Interviewer: The starting design is a 93-residue minibinder against a GCN5-related N-acetyltransferase from Alteromonadaceae.

Target sequence: MYTSFFQSQPKKSAQLKSTERLNNLEQFLHYAKNVLPSIALTKKNAWPIQHDHCFMRVILDNVVGCAWYEVIPSPAYKNLTDEQASAALNLARQIATESVSLHALNQRSKQWRNKQLKLEF

Starting binder sequence: NGVNVMKRLNETLMGIVRRATDGQYEDYIRIVREMIEDARRRADAISRKMARGEATKEEVDEKQIYKDLMQVLDDVLEALQARLAAARRRAAQ

Predicted structure:
């Protein structure tokens, strides 16, 4: 015996948006710390970076368009806005599926940090 | 509103690199590599505690500070290596 009260769809709330932010952050961290370094191992030097802190650098820099410490307080992982966490997860997924160039992302990160001349040597 | 310690650290260390003489680059590279390895070891120790469910919230934050530090030290190391290579090219001319 069903009643009509099961027909209602739950509405989003501030609590659900906060949960979505934490979920996005947790998934991003899982990619940066586990998924992407594991894929890099299978690539046998095809990727320009292999370690979790390098993926954090590349992703966060490209999310903010500069060295992330110019705008995000350290430790970076706990100081992302909702928008930054969502963008970081999306970019991490795109790296994992190779739908964006990790080489290009890495070079932009280094250029913002004034490493371009060093890479040319 | 915290002070951005990584920005300040990067500025301080790059200042040291800019003022270094050609004979100092090899020693500075060795020191910075040791700092990177120490940060890595400290972060790895916390990661092992996290895997056992034994890390505190403070230790998780500390691990991430070490990881952020490694990014700054990588930048410094690359700057030193580029300057050493340039110094060696000059000495070979």
């Amino acid at each position: 015996m069903y009643t009509s009260f099961f027909q209602s769809q739950p509405k989003k709330s501030a609590q659900l948006k906060s949960t979505e932010r934490l979920n996005n952050l947790e998934q991003f961290l899982h990619y940066a710390k586990n998924v992407l370094p594991s894929i890099a191992l299978t690539k046998k030097n095809a990727w320009p970076i292999q370690h979790d802190h390098c993926f954090m650098r590349v992703i966060l820099d490209n999310v903010v368009g500069c060295a992330w410490y110019e705008v995000i307080p350290s430790p970076a992982y706990k100081n992302l806005t909702d928008e930054q966490a969502s963008a970081a997860l999306n970019l991490a997924r795109q790296i994992a599926t190779e739908s964006v160039s990790l080489h290009a992302l890495n070079q932009r990160s280094k250029q913002w940090r004034n490493k371009q001349l060093k890479l040319e040597f | 509103n915290g002070v951005n310690v990584m920005k300040r650290l990067n500025e301080t260390l790059m200042g040291i690199v800019r003022r270094a003489t050609d004979g100092q680059y090899e020693d500075y590279i060795r020191i910075v590599r040791e700092m990177i390895e120490d940060a890595r070891r400290r972060a790895d120790a916390i990661s092992r505690k996290m895997a056992r469910g034994e890390a505190t919230k403070e230790e998780v934050d500390e691990k991430q500070i070490y990881k952020d530090l490694m990014q700054v030290l990588d930048d410094v190391l690359e700057a030193l290596q580029a300057r050493l290579a340039a110094a060696r090219r000059r000495a070979a001319q």

How does the binder sit?

Designer: Its third helix supplies most of the interface, running from the target's Y77 and K78, past H53 and W68, to K110 and R113. The binder's opening loop and first helix rest against target Y69 and E70. All the structures and binding effects we discuss are computed, not measured.

Interviewer: Each mutation is made on the binder's running best. K67, in helix 3, lies against target D52 and H53, forming a salt bridge with D52. Is K67I an upgrade or a downgrade for binding?

Designer: A predicted upgrade, and it becomes the running best. Isoleucine packs against target H53 and M56, while binder R40 picks up a salt bridge to D52 and a hydrogen bond to H53. The spot probably suits a nonpolar side chain, with arginine taking over the charge pairing.

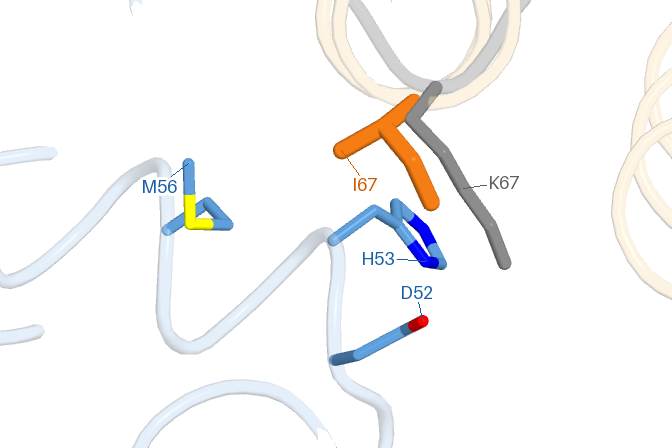
K67I with target D52, H53 and M56, showing the old side chain in gray, the new one in orange and target residues in blue. Throughout, dashed lines are the polar contacts of just the one model drawn; the text goes by what most predictions agree on, which may be fewer bonds.

Interviewer: I67 now touches target H53 and M56. Is binding weaker or stronger with I67A?

Designer: Much weaker, by prediction. Alanine only grazes H53 and loses M56, which suggests that this position needs enough bulk to reach them. Isoleucine stays.

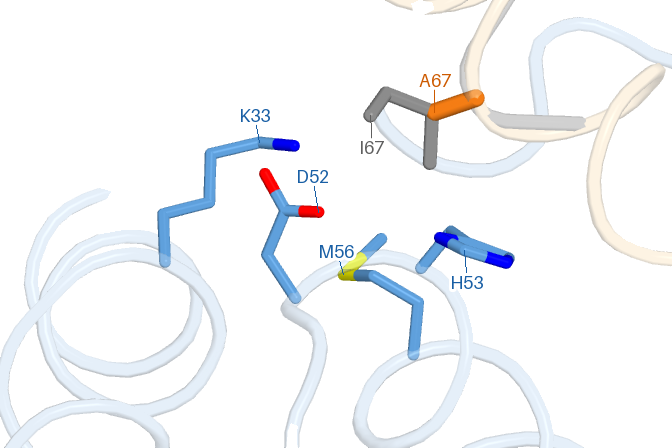
I67A with target K33, D52, H53 and M56.

Interviewer: A turn earlier, binder Q64 rests on target Y77. Which direction does binding move with Q64V?

Designer: Sharply downward in the model. Valine still meets Y77, but binder D68 loses its hydrogen bond to the backbone of target A76. Valine branches at the beta carbon, right beside the main chain, and that shape may disturb how the helix seats.

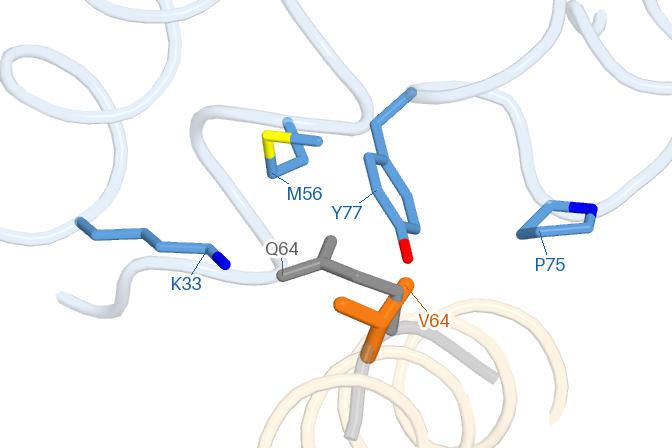
Q64V with target K33, M56, P75 and Y77.

Interviewer: Binder M70, also in helix 3, leans on target H53. What do you predict for target engagement with M70I?

Designer: Probably weaker engagement. Isoleucine keeps the H53 contact, and binder V72 gains one with target Y69, so the contacts don't explain the drop. Flexible methionine may simply fit the histidine ring better.

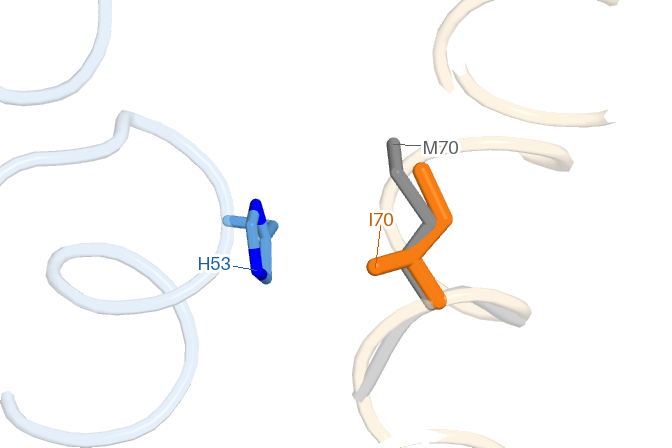
M70I beside target H53.

Interviewer: And replacing that same methionine against target H53 with serine: is M70S an upgrade or a downgrade?

Designer: A large predicted downgrade. Serine still touches H53, and a hydrogen bond to target S74 passes from binder N4 to binder D68. A small polar group probably covers the ring poorly. Methionine stays.

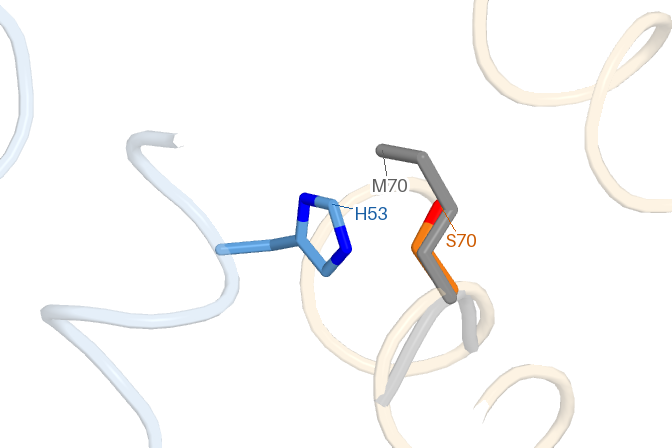
M70S beside target H53.

Interviewer: Back to binder Q64, on target Y77. Weaker or stronger with Q64D?

Designer: Neither; computed binding is about the same, so the mutation isn't kept. Aspartate holds on to Y77 and adds a salt bridge to target K33. The cost of stripping water from those charges may cancel their attraction.

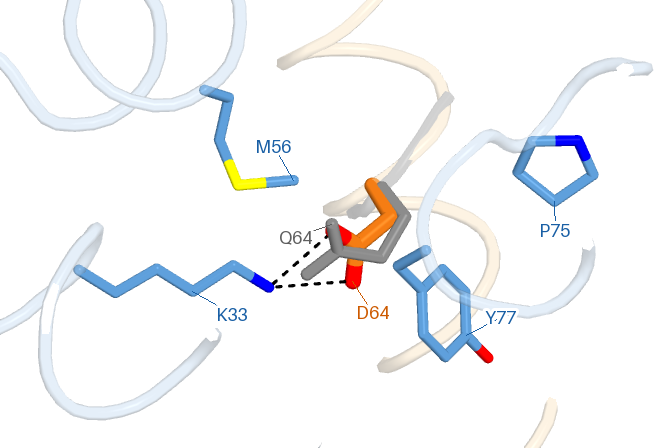
Q64D with target K33, M56, P75 and Y77.

Interviewer: R40, in the binder's second helix, has that salt bridge to target D52 and hydrogen bond to H53. Where does binding go with R40Y?

Designer: Steeply downward, the prediction says. Tyrosine finds no lasting contact with the target. Arginine's reach and positive charge appear to matter beside D52, and a neutral ring cannot replace the salt bridge.

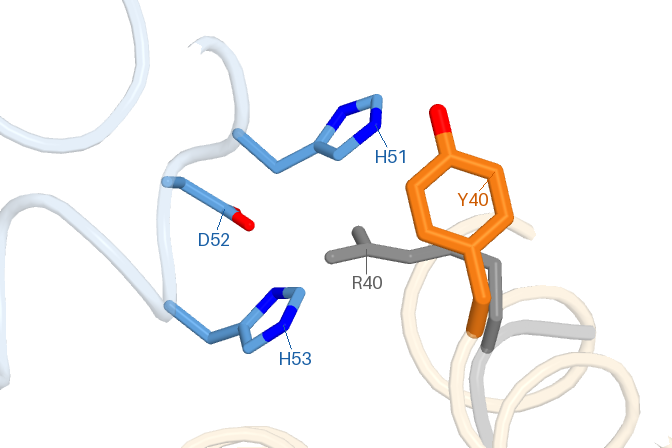
R40Y with target H51, D52 and H53.

Interviewer: In the middle of helix 3, Q71 nestles among target H53, R57 and W68, hydrogen bonding to the tryptophan. Predict the consequence of Q71E.

Designer: Probably far weaker engagement. No reliable bound arrangement emerges, so there are no new contacts to interpret. One guess is that a charge at glutamine's full reach sits badly in this snug site.

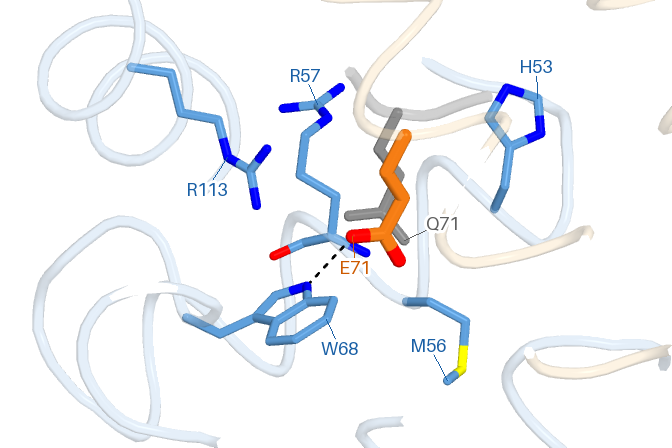
Q71E with target H53, M56, R57, W68 and R113.

Interviewer: Q64I swaps the glutamine on target Y77 for isoleucine. Upgrade or downgrade?

Designer: A large downgrade in predicted binding. The Y77 contact survives, but binder D68 again loses its bond to the backbone of target A76. Isoleucine shares valine's beta branch, which strengthens the case that shape is the trouble.

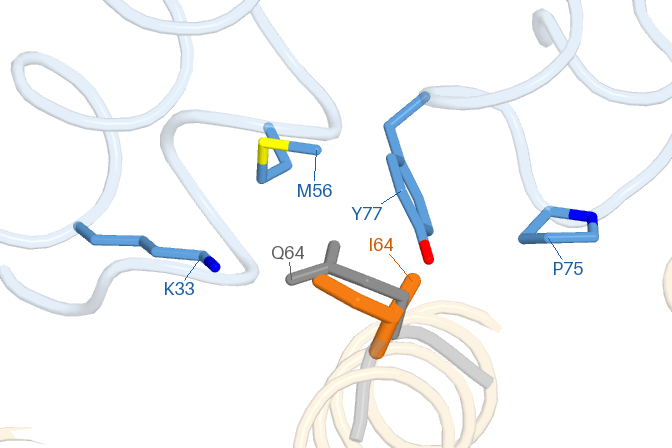
Q64I with target K33, M56, P75 and Y77.

Interviewer: Early in helix 3, D61 hydrogen bonds to target Y77 and pairs with the charge of target K78. Is binding weaker or stronger with D61V?

Designer: Neither, as modelled. Valine gives up both interactions and just brushes Y77, while binder R18 gains contact with target E120. The aspartate's bonds may be worth little overall, or the new contact may compensate. The running best keeps D61.

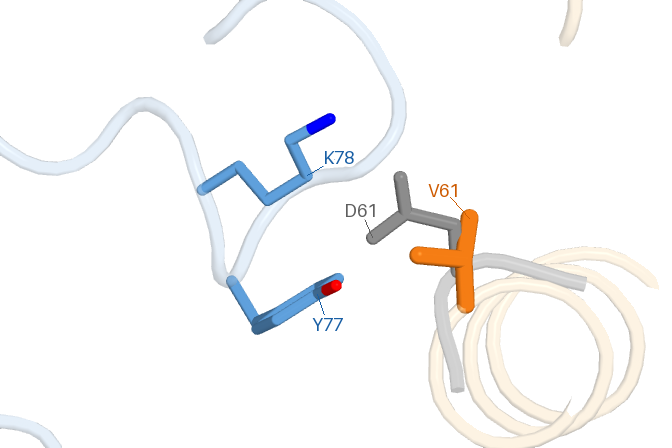
D61V with target Y77 and K78.

Interviewer: The binder's D68, in helix 3, touches the target's W68 and bonds to the backbone of A76. Which way does D68E move binding?

Designer: Upward in the prediction, giving a new running best. Glutamate keeps both interactions, and adds packing against target P75 and a hydrogen bond to S74, although binder Q71 stops packing against W68. The extra methylene probably lets the acid reach that target loop more comfortably.

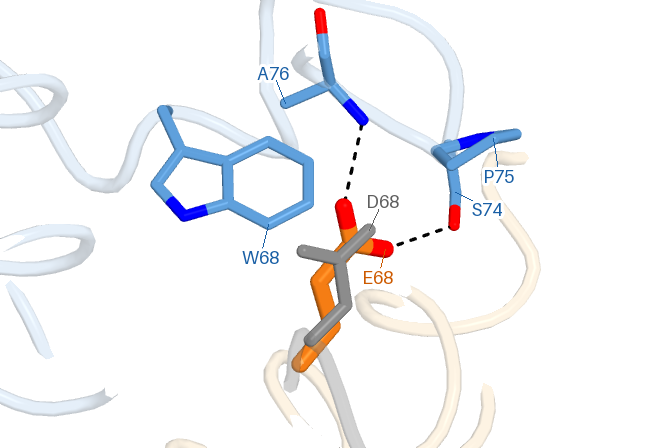
D68E with target W68, S74, P75 and A76.

Interviewer: Binder Q71 now lies against target H53 and R57, with hydrogen bonds to W68 and the H53 backbone. What should Q71H do to engagement?

Designer: It is expected to weaken it greatly. Yet histidine keeps those interactions, adds a bond to the backbone of target R57, and packs against M56 and W68. The contacts don't account for the loss; perhaps the rigid ring crowds the site.

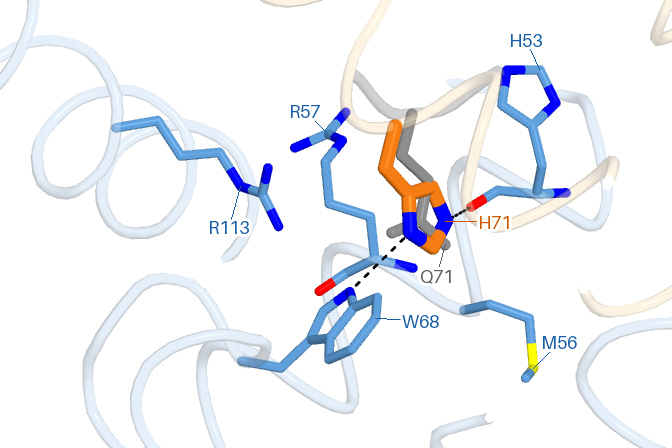
Q71H with target H53, M56, R57, W68 and R113.

Interviewer: Binder Q64 still touches only target Y77. Is the Q64F variant an upgrade or a downgrade?

Designer: A computed upgrade, carried forward with I67 and E68. Phenylalanine spans target L29, M56 and Y77. Nearby, binder V60 meets Y77 and binder D61 meets target P75, though binder N4, N10 and M14 lose some contact. The ring probably fills a hydrophobic patch without the awkward beta branch.

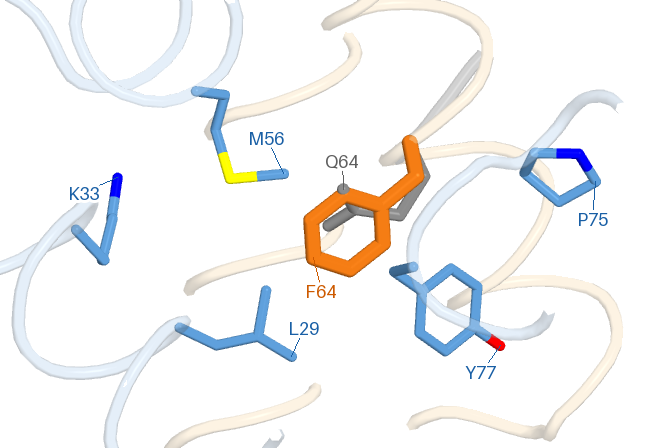
Q64F with target L29, K33, M56, P75 and Y77.

Interviewer: On that running best, Q71 retains its contacts with target H53, R57 and W68. Weaker or stronger with Q71D?

Designer: Neither, by prediction, so glutamine stays. Aspartate loses H53, keeps R57 and the bond to W68, and forms a salt bridge with target R113, which may offset the loss. So an acid can be tolerated here. Its shorter length may distinguish it from glutamate, but the surrounding binder has also changed since that variant.

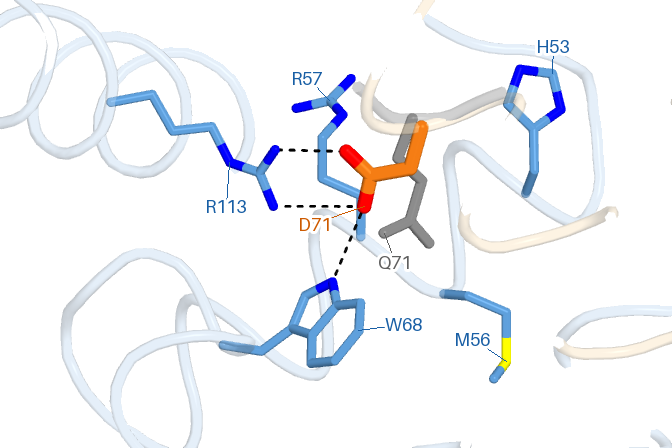
Q71D with target H53, M56, R57, W68 and R113.

Interviewer: Further along helix 3, D74 hydrogen bonds to target H53. Which direction does binding take with D74P?

Designer: Downward in the model. Proline makes no persistent target contact, and neighboring binder D75 no longer packs against target R113. Proline also lacks the backbone hydrogen a helix relies on, so distortion may add to the cost of the missing bond.

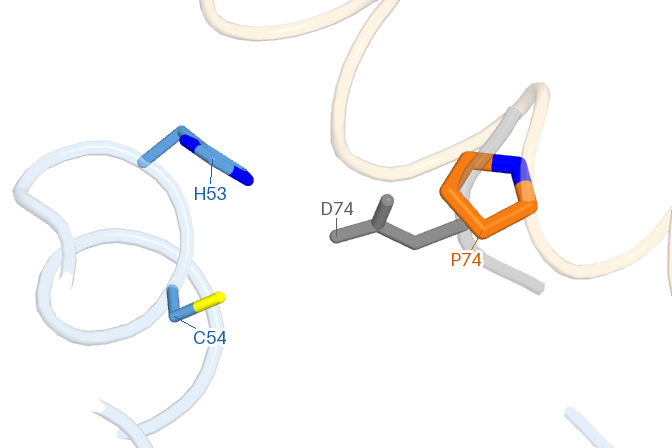
D74P with target H53 and C54.

Interviewer: Binder F64 covers target L29, M56 and Y77. Predict the consequence of F64V.

Designer: Probably weaker engagement. Valine reaches only Y77, and binder V60 loses its own contact with that tyrosine. This supports the idea that phenylalanine earns its place by reaching across the patch.

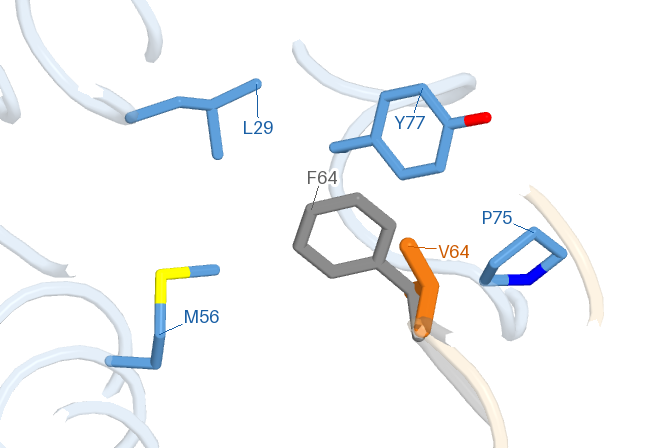
F64V with target L29, M56, P75 and Y77.

Interviewer: G2, in the binder's opening loop, has no settled contact with the target. Is G2N an upgrade or a downgrade?

Designer: Neither; the prediction is a sideways move, and it isn't kept. Asparagine finds no regular partner either, presumably because it lies too far from the target.

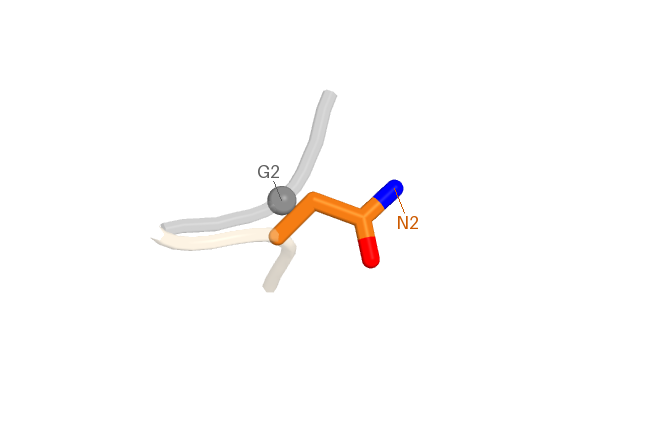
G2N, with no target residue near enough to draw.

Interviewer: M14, in helix 1, also lacks a consistent target contact in the running best. Is binding weaker or stronger with M14F?

Designer: Neither, as computed, and methionine remains. Phenylalanine reaches target L117, and the contacts of binder N4 and N10 with target Y69 shift. Extra packing at this edge seems to add little.

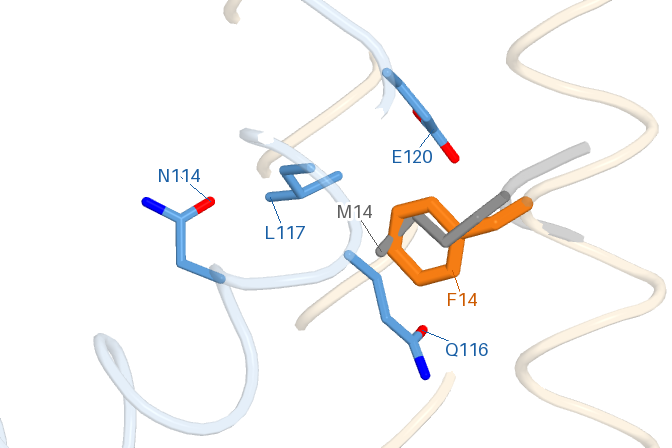
M14F with target N114, Q116, L117 and E120.

Interviewer: In the same helix, M6 rests on target Y69. Where does binding move with M6N?

Designer: Nowhere much; predicted binding stays flat and the running best is unchanged. Asparagine still touches Y69, although hydrogen bonds from binder N4 to target S74 and from binder N10 to Y69 disappear. This corner appears forgiving.

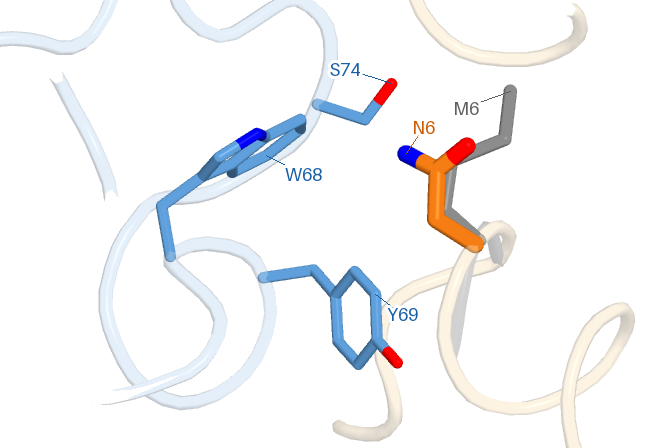
M6N with target W68, Y69 and S74.

Interviewer: Which design comes out best overall?

Designer: The one carrying K67I, D68E and Q64F. It is predicted to bind far better than the start, and its interface is modelled with confidence.

Final binder sequence: NGVNVMKRLNETLMGIVRRATDGQYEDYIRIVREMIEDARRRADAISRKMARGEATKEEVDEKFIYIELMQVLDDVLEALQARLAAARRRAAQ

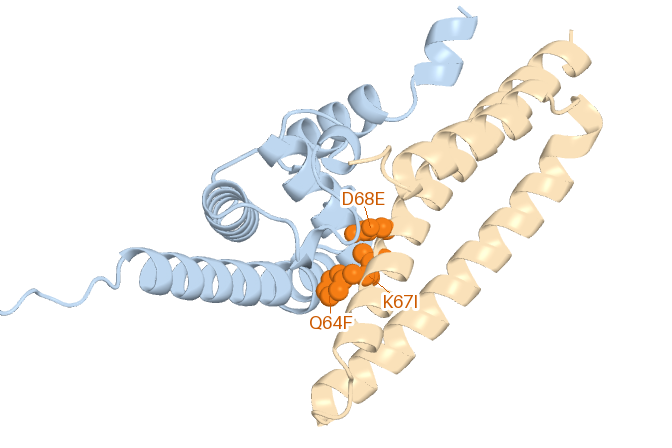
The whole final complex, with the target in pale blue, the binder in pale orange and side chains that differ from the start as orange spheres.

Interviewer: So what does this target want from a binder?

Designer: The predictions favor an unbroken third helix with well-shaped nonpolar side chains: phenylalanine at 64 across target L29, M56 and Y77, and isoleucine at 67 and methionine at 70 against target H53. Around them they favor polar groups with suitable reach. Binder E68 bonds to target S74 and the A76 backbone, binder R40 pairs with target D52, and binder D74 bonds to H53. Position 71 takes glutamine or aspartate, either of which bonds to target W68.

They argue against beta-branched residues at 64, alanine at 67, isoleucine or serine at 70, glutamate or histidine at 71, proline at 74 and tyrosine at 40. Binder positions 2, 6, 14 and 61 look more tolerant, though each is judged on a single mutation. An added contact or salt bridge doesn't reliably help; the predicted gains come from matching side-chain length and shape to the center of the site.